# Remodelling a minibinder against a DUF3630 family protein

A tyrosine, set in a short loop between two strands, was the most distinctive residue of this site. It belonged to a DUF3630 family protein from Colwelliaceae, the target of a 63-residue minibinder. Every structure and every binding outcome described here was computed rather than measured.

Target sequence, possibly a single domain: MTIAETLKISTVELVNQTSLQITFVKGWYQEDIPLLTSLVLSLLKDHYLIETIQGADREYTRFKWQGDYFMLNFECYSESCWIENETKANIPLLNLIKQYIETT

Starting binder sequence: NLILFLKDGKIIIIAPKGKIFIIPASKVNEIGMMEGEEAEELRELMREHPEEFKKFFREVKKQ

Predicted structure:
Amino acid sequence: MTIAETLKISTVELVNQTSLQITFVKGWYQEDIPLLTSLVLSLLKDHYLIETIQGADREYTRFKWQGDYFMLNFECYSESCWIENETKANIPLLNLIKQYIETT
Amino acid sequence: NLILFLKDGKIIIIAPKGKIFIIPASKVNEIGMMEGEEAEELRELMREHPEEFKKFFREVKKQ
Repeated sequence: MTIAETLKISTVELVNQTSLQITFVKGWYQEDIPLLTSLVLSLLKDHYLIETIQGADREYTRFKWQGDYFMLNFECYSESCWIENETKANIPLLNLIKQYIETT
Repeated sequence: NLILFLKDGKIIIIAPKGKIFIIPASKVNEIGMMEGEEAEELRELMREHPEEFKKFFREVKKQ
């Protein structure tokens, strides 16, 4: 179990107009992904969790929010975390996600 | 031998078999998002040396 500071989001930035990059205050490991997922998605009121897919190098959670589908991605070697629309579109909803994360 | 270093704002990765990957240091938080054949090769290398890459990227992020 990580301490409270490990569960804190540091930055959130829209990258290439298609991806919302998220960083955390402290370094994390693959074992932390379920807690980090809960942290991020808890900020998105009325999300609907669909599935979690664990690949060799990446893990993502598909979720529905505000009528559209998203993936929350983690890559543990570089400690990368990002949200993208499933079709890599819908920039306005990505900006809304950014605002929700920044206001809490 | 795996060699990892920063030079002139670039992450330089030399794989044990000699392939070289060069990534702008400003994109250290975007490495997991990279796509394409070269990105897949890099991910395979990171899977073989996970702790060395993690330590190195954490140091880059402190810069």

The tyrosine, target Tyr77, lay in a loop with Cys76 and Ser78, followed by a strand carrying Glu79, Ser80 and Trp82. The binder's first helix met Ser78 and the target's strands, its second reached Asp57 and Tyr77, and its third ran past Tyr77, Ser78 and Glu79. Substitutions always refer to the binder. Each variant was compared with its parent sequence, the best design up to that point.

## E30S/E35Y/F53I/R58H

Binder Glu30 rested on target Val15, while Glu35 and Phe53 grazed target Arg58 and Tyr77, respectively. The binder's own Arg58 formed a salt bridge with target Glu79. For this variant, the model expected binding to fall sharply, and it found no reliable placement. Histidine is shorter than arginine and mostly neutral, so losing the salt bridge was one plausible cause.

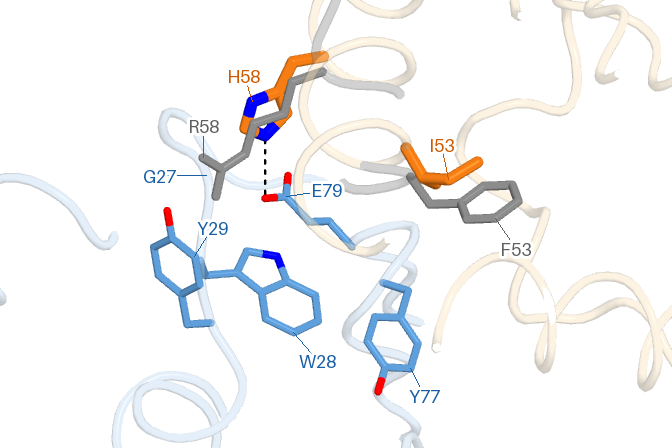
R58H and F53I near target Tyr29, Tyr77 and Glu79, with old side chains gray, new ones orange and target residues blue. The close-ups each come from a single predicted structure, whose polar contacts are dashed; the description keeps to bonds found in a majority of the models.

## V28Y/M33Y/F57W/K61F

Binder Val28 had no lasting target contact. Met33 lay against target Trp82, Phe57 covered target Tyr77 and Ser78, and Lys61 hydrogen-bonded to the Ser78 backbone. The variant showed much poorer predicted binding, with no dependable pose. The larger rings may have crowded the interface, and phenylalanine could not donate lysine's hydrogen bond.

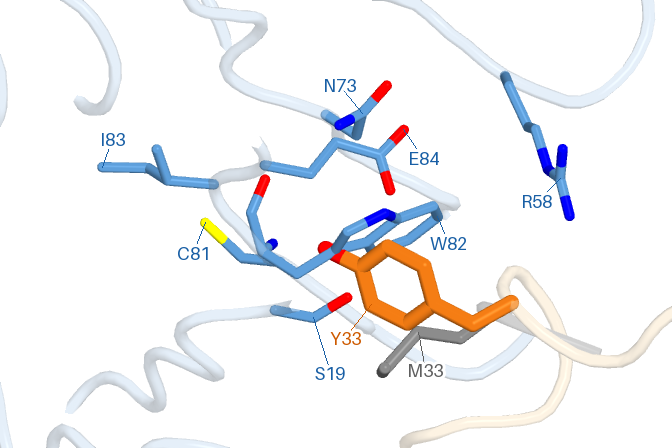
M33Y, overlaid on the parent pose, near target Arg58 and Trp82.

## E30R/E35I/R43E/M46V

Besides Glu30 and Glu35, this variant replaced binder Arg43, which lay against target Asp57 but close to the like-charged target Arg58, and Met46, which touched target Tyr77. This form was predicted to grip the target far less tightly, and its position was uncertain. Reversing the charge at 43 may simply have exchanged repulsion from target Arg58 for repulsion from Asp57.

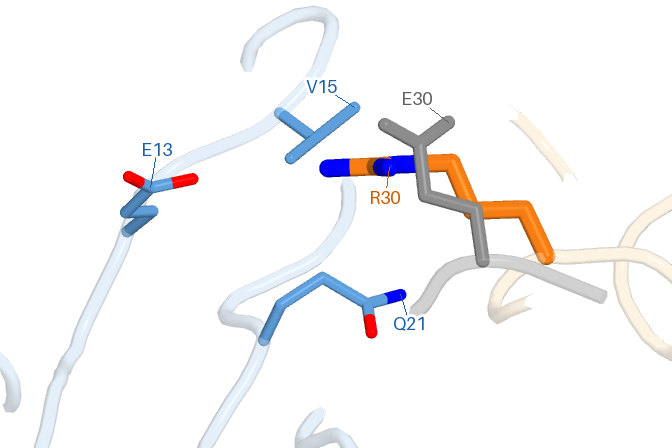
E30R beside target Glu13, Val15 and Gln21.

## R43H/P50I

Binder Arg43 met target Asp57, and Pro50, in the third helix, sat against target Tyr77. For R43H/P50I, the model expected binding to drop steeply and could not settle on a complex. Histidine may have fallen short of Asp57, or isoleucine may have disturbed the fit of proline's compact ring against the tyrosine.

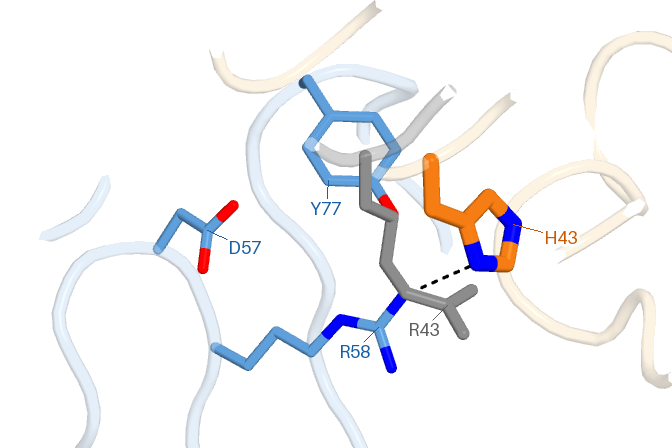
R43H near target Asp57, Arg58 and Tyr77.

## K17S/M33S/K54R/K61R

Binder Lys17 made no regular contact, Met33 touched target Trp82, and Lys61 bonded to the target's Ser78 backbone. Lys54 hydrogen-bonded to the backbones of target Trp28 and Cys76, leaned on Tyr29 and paired with Glu79. The variant showed better predicted binding and became the parent sequence.

Ser33 still touched Trp82 and added a hydrogen bond to target Gln21, which binder Glu30 now also contacted. Arg54 preserved lysine's contacts, while Arg61 kept its backbone bond and gained a salt bridge to Glu79. Binder Glu40 no longer lay near the like-charged target Asp57, and Ser17 stayed out of the interface. Arginine's broad, charged tip can serve a backbone carbonyl and a carboxylate together, which probably suited this loop, although no substitution was tested alone.

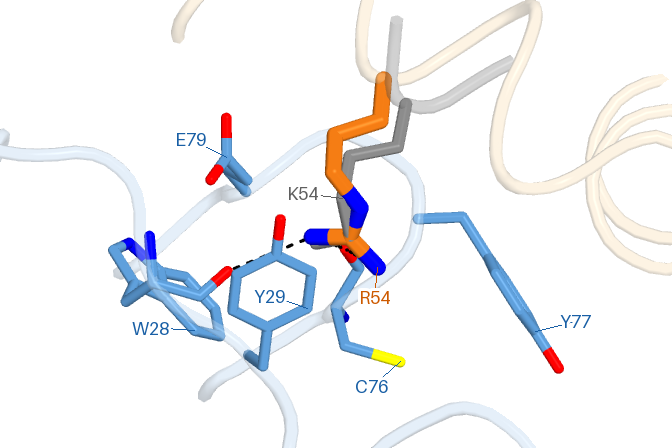
K54R among target Trp28, Tyr29, Cys76 and Glu79.

## N29Y/F57M

In the new parent, binder Asn29 touched target Thr23, and Phe57 rested on target Ser78. The N29Y/F57M form was modelled as holding the target much more loosely, without a credible pose. Tyrosine may have been too bulky beside Thr23, or flexible methionine a poor replacement for a rigid ring.

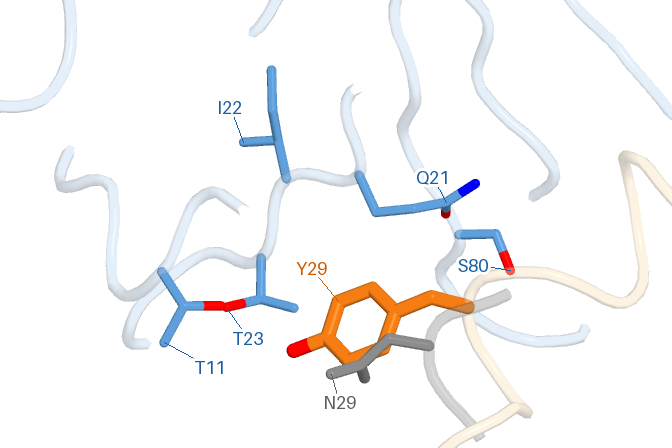
N29Y, overlaid on the parent pose, near target Gln21, Thr23 and Ser80.

## I31F/R54I

Binder Ile31 contacted target Ser78, and Arg54 linked target Trp28, Tyr29, Cys76 and Glu79. Here the model expected binding to fall a long way, and no convincing arrangement emerged. Isoleucine has neither a charge nor a side-chain hydrogen-bond donor, so it probably abandoned arginine's polar network. The larger Phe31 may have added crowding.

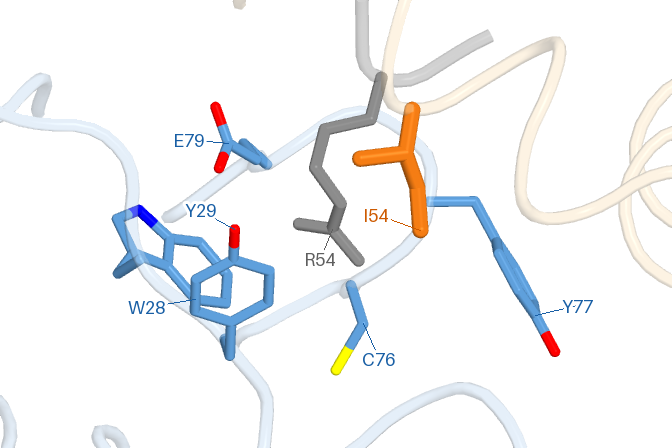
R54I among target Trp28, Tyr29, Cys76 and Glu79.

## M34R/E35P/M46Y/E51T

Binder Met34 and Glu51 only brushed target Arg58 and Tyr29, respectively. Glu35 now formed a salt bridge with target Lys88, and Met46 lay on target Tyr77. The variant showed far weaker predicted binding and could not be placed reliably. Together, M34R and E35P made the binder's loop more positive beside target Arg58, a likely liability, and proline may also have bent it.

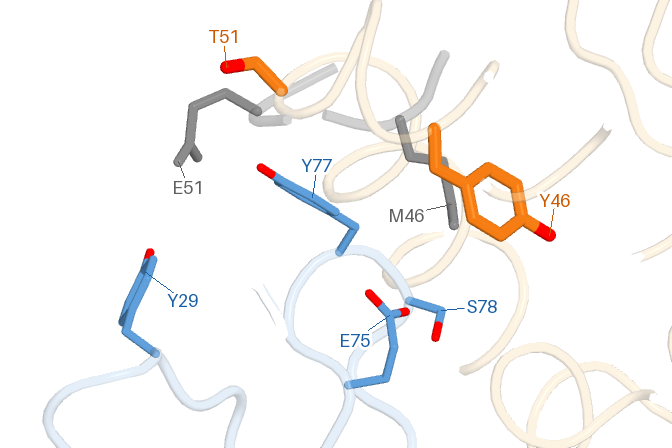
M46Y and E51T near target Tyr29, Tyr77 and Ser78.

## E35Q/R43K/F57V/R61D

Binder Glu35 paired with target Lys88, Arg43 met Asp57, Phe57 covered Ser78, and Arg61 engaged Glu79 and the Ser78 backbone. This form was predicted to grip much less tightly, with its pose unresolved. Aspartate at 61 would face Glu79 with a like charge, and glutamine at 35 could not form a salt bridge. Either change may have contributed.

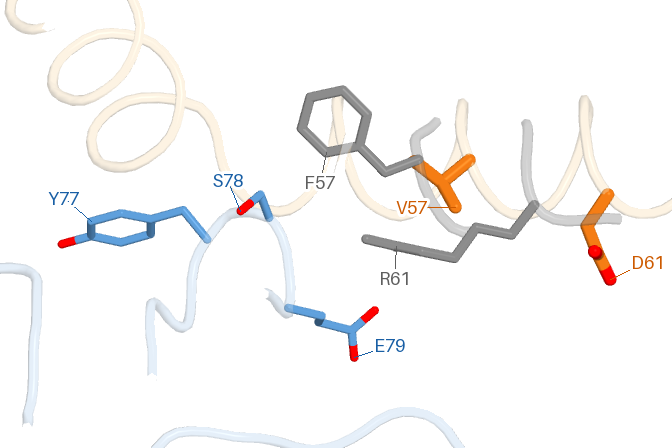
R61D and F57V, overlaid on the parent pose, beside target Tyr77, Ser78 and Glu79.

## N29K/M46F

Binder Asn29 lay against target Thr23, and Met46 against target Tyr77. For N29K/M46F, the model expected binding to decline markedly. Lys29 formed a salt bridge with target Glu13 in place of the Thr23 contact, and Phe46 still touched Tyr77, but the backbone of binder Gly32 lost its hydrogen bond to target Ser78. The longer or bulkier side chains may have shifted the first helix, at a cost the new salt bridge did not repay.

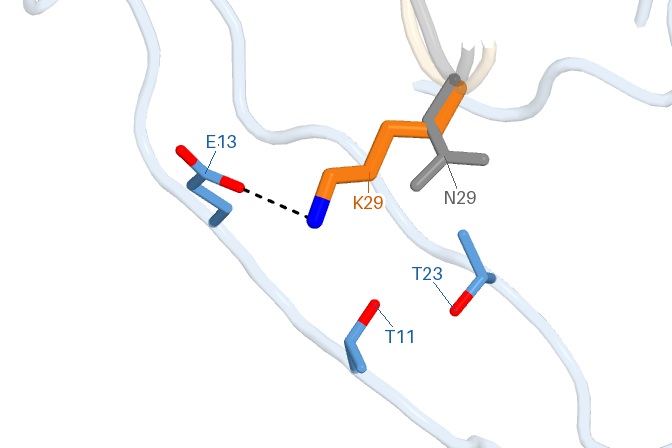
N29K near target Thr11, Glu13 and Thr23.

## N29E/R58N

Binder Asn29 contacted target Thr23, while binder Arg58 lay along target Glu79 and paired with its charge. The variant showed much poorer computed binding and no trustworthy pose. Asparagine, like histidine earlier, lacked the reach and charge for that salt bridge. Glu29 may also have been repelled by target Glu13.

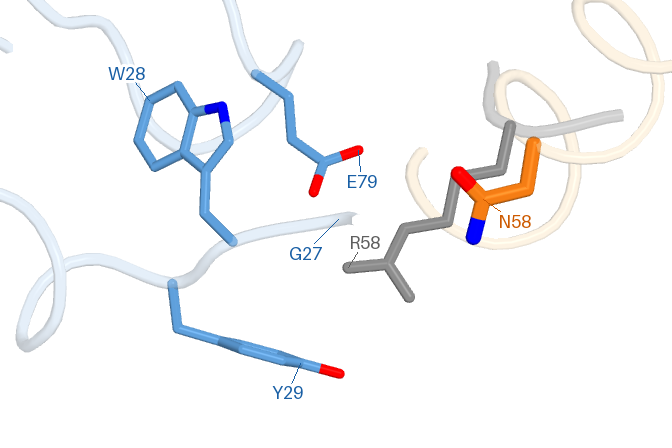
R58N, overlaid on the parent pose, near target Trp28, Tyr29 and Glu79.

## G32Y/R61E

The backbone of binder Gly32 hydrogen-bonded to target Arg58, Ser78 and Ser80, and binder Arg61 bridged to target Glu79. The model predicted a far looser grip for this form and left its placement in doubt. Glycine lets a backbone approach very closely, which a tyrosine ring would probably prevent. Glu61 also set an acid against an acid.

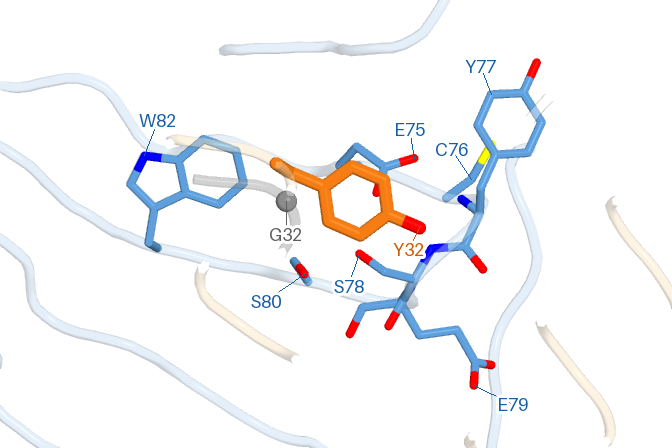
G32Y, overlaid on the parent pose, near target Ser78, Ser80 and Trp82.

## E30Q/E35D

Binder Glu30 rested on target Val15 and Gln21, and Glu35 paired with target Lys88. For E30Q/E35D, the model expected binding to rise, and this variant became the parent sequence.

Gln30 kept the same contacts, while the shorter Asp35 switched its salt bridge to target Arg58. That pairing may have braced the loop close to where Gly32 was anchored. Glutamine retained glutamate's shape without its charge, perhaps suiting the uncharged Val15 and Gln21. The two effects could not be separated.

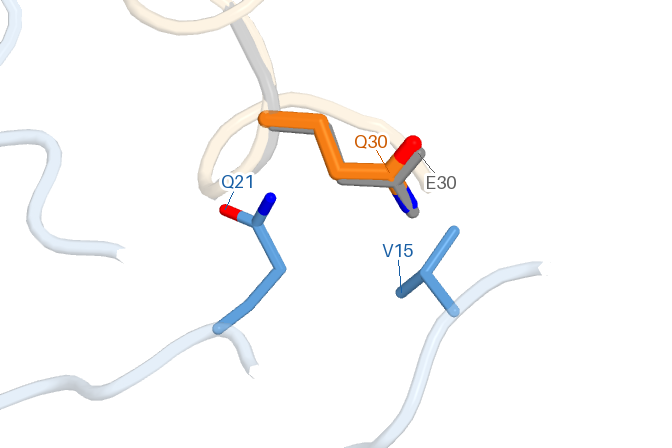
E30Q beside target Val15 and Gln21.

## N29K/S33D/M46F/R61F

Binder Asn29 touched target Thr23, Ser33 met Gln21 and Trp82, Met46 lay on Tyr77, and Arg61 held Ser78 and Glu79. The variant showed greatly reduced predicted binding, with no well-defined complex. It repeated the unfavorable N29K/M46F pair, so the other substitutions were hard to judge. Aspartate would place a charge against Trp82, and phenylalanine would forfeit Arg61's polar bonds.

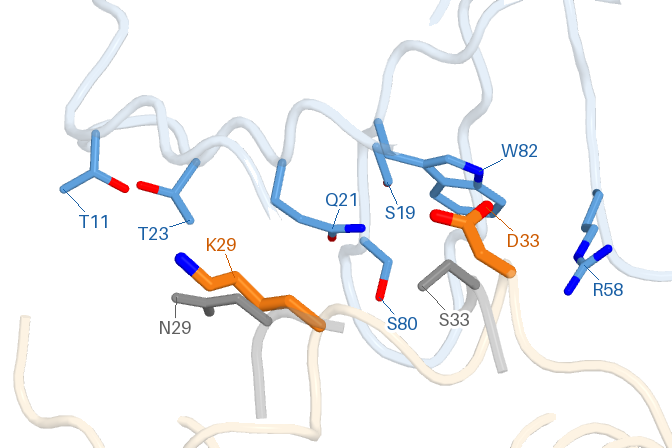
S33D and N29K, overlaid on the parent pose, near target Gln21, Thr23 and Trp82.

## A15T/Q30F/I31L/G32K

Binder Ala15 lay outside the interface. Gln30 touched target Val15 and Gln21, Ile31 touched Ser78, and Gly32 supplied its backbone hydrogen bonds. This form was expected to grip far less tightly, and the model could not position it with confidence. Lysine, like tyrosine before it, probably found no room at 32, though the neighboring changes may have shared the blame.

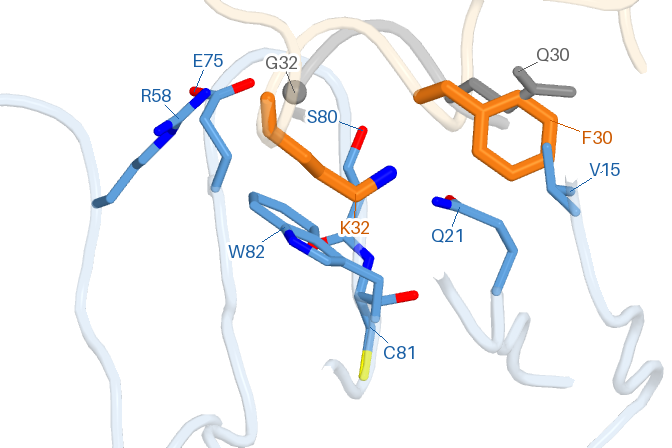
G32K and Q30F, overlaid on the parent pose, near target Val15, Gln21, Ser80 and Trp82.

## E40Q/F53V

Binder Glu40 had no persistent target contact, and Phe53 only skimmed target Tyr77. For E40Q/F53V, the model expected binding to improve, and both substitutions were carried forward.

Gln40 and Val53 remained just as peripheral, but binder Met46 moved its contact from target Tyr77 to Ser78. The contacts did not clearly explain the gain. A smaller residue at 53 may have let the helices resettle, although the similar F53I had appeared in a much weaker variant, where other substitutions could have masked any benefit.

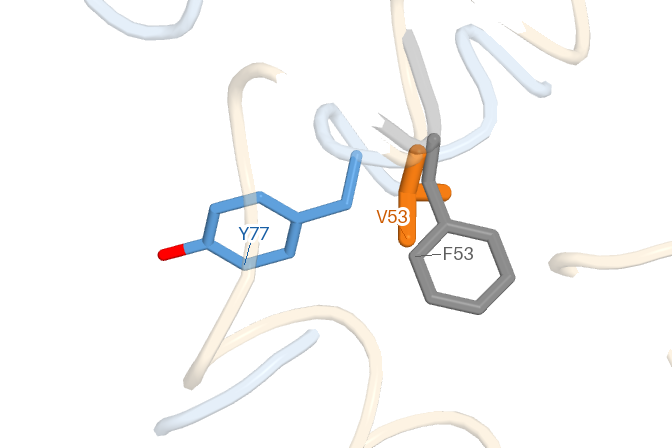
F53V beside target Tyr77.

## N29Y/D35L/R54E/F57Q

Binder Asn29 touched target Thr23, Asp35 paired with target Arg58, and Phe57 covered Ser78. Binder Arg54 now lay against target Tyr29 and Glu79 while bonding to the Cys76 backbone. The variant showed much poorer predicted binding and no secure pose. Leucine could not keep the salt bridge, and Glu54 would present a negative charge to Glu79 and a backbone carbonyl, both likely penalties.

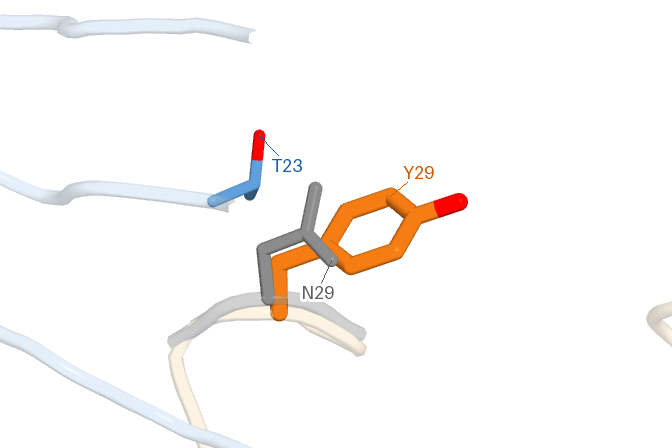
N29Y, overlaid on the parent pose, beside target Thr23.

## G32W/R58Y

Binder Gly32 bonded through its backbone to target Arg58, Ser78 and Ser80, and binder Arg58 paired with target Glu79. The G32W/R58Y form was predicted to hold on far more weakly, with no reliable orientation. Tryptophan probably obstructed the close backbone approach, while tyrosine offered Glu79 no countercharge.

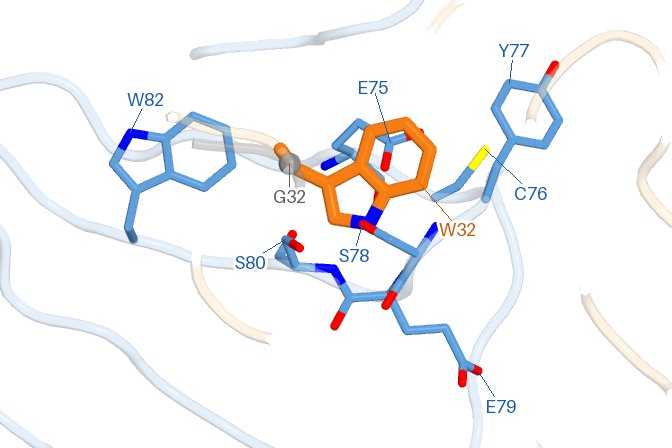
G32W, overlaid on the parent pose, near target Ser78, Ser80 and Trp82.

## What the target asked of a binder

The best design was the E40Q/F53V variant, which carried K17S/E30Q/M33S/E35D/E40Q/F53V/K54R/K61R in all. Its predicted binding was far better than that of the starting binder, and its interface was modelled with confidence.

Final binder sequence: NLILFLKDGKIIIIAPSGKIFIIPASKVNQIGSMDGEEAQELRELMREHPEEVRKFFREVRKQ

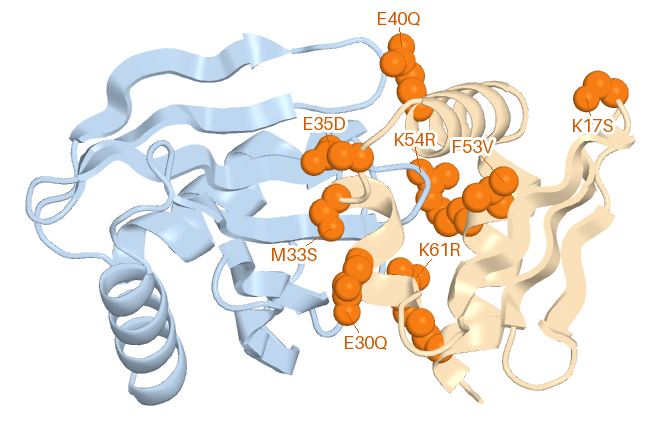
The final complex, with the target pale blue, the binder pale orange and side chains that differ from the start shown as orange spheres.

The predictions favored a first helix lying close against the target. Binder Gly32 left its backbone free to bond to target Arg58, Ser78 and Ser80. Around it, modest uncharged side chains suited the surface: Asn29 on target Thr23, Gln30 on Val15 and Gln21, Ile31 on Ser78, and Ser33 on Gln21 and Trp82. In the following loop, the Met34 backbone and a short acid, Asp35, engaged target Arg58.

Elsewhere the predictions favored long, positive side chains. Arginines at binder positions 54, 58 and 61 surrounded target Glu79, with 54 and 61 also bonding to the loop's backbone, and those at 43 and 47 met target Asp57. Binder Pro50 and Arg47 lay against target Tyr77, while the hydrophobic Met46 and Phe57 covered Ser78.

Because substitutions always came in groups, these preferences remained inferences. The predictions argued against bulk at position 32, aromatic rings along the first helix's contact face, acidic or neutral replacements for the arginines around Glu79, and new salt bridges gained at the expense of the close backbone fit.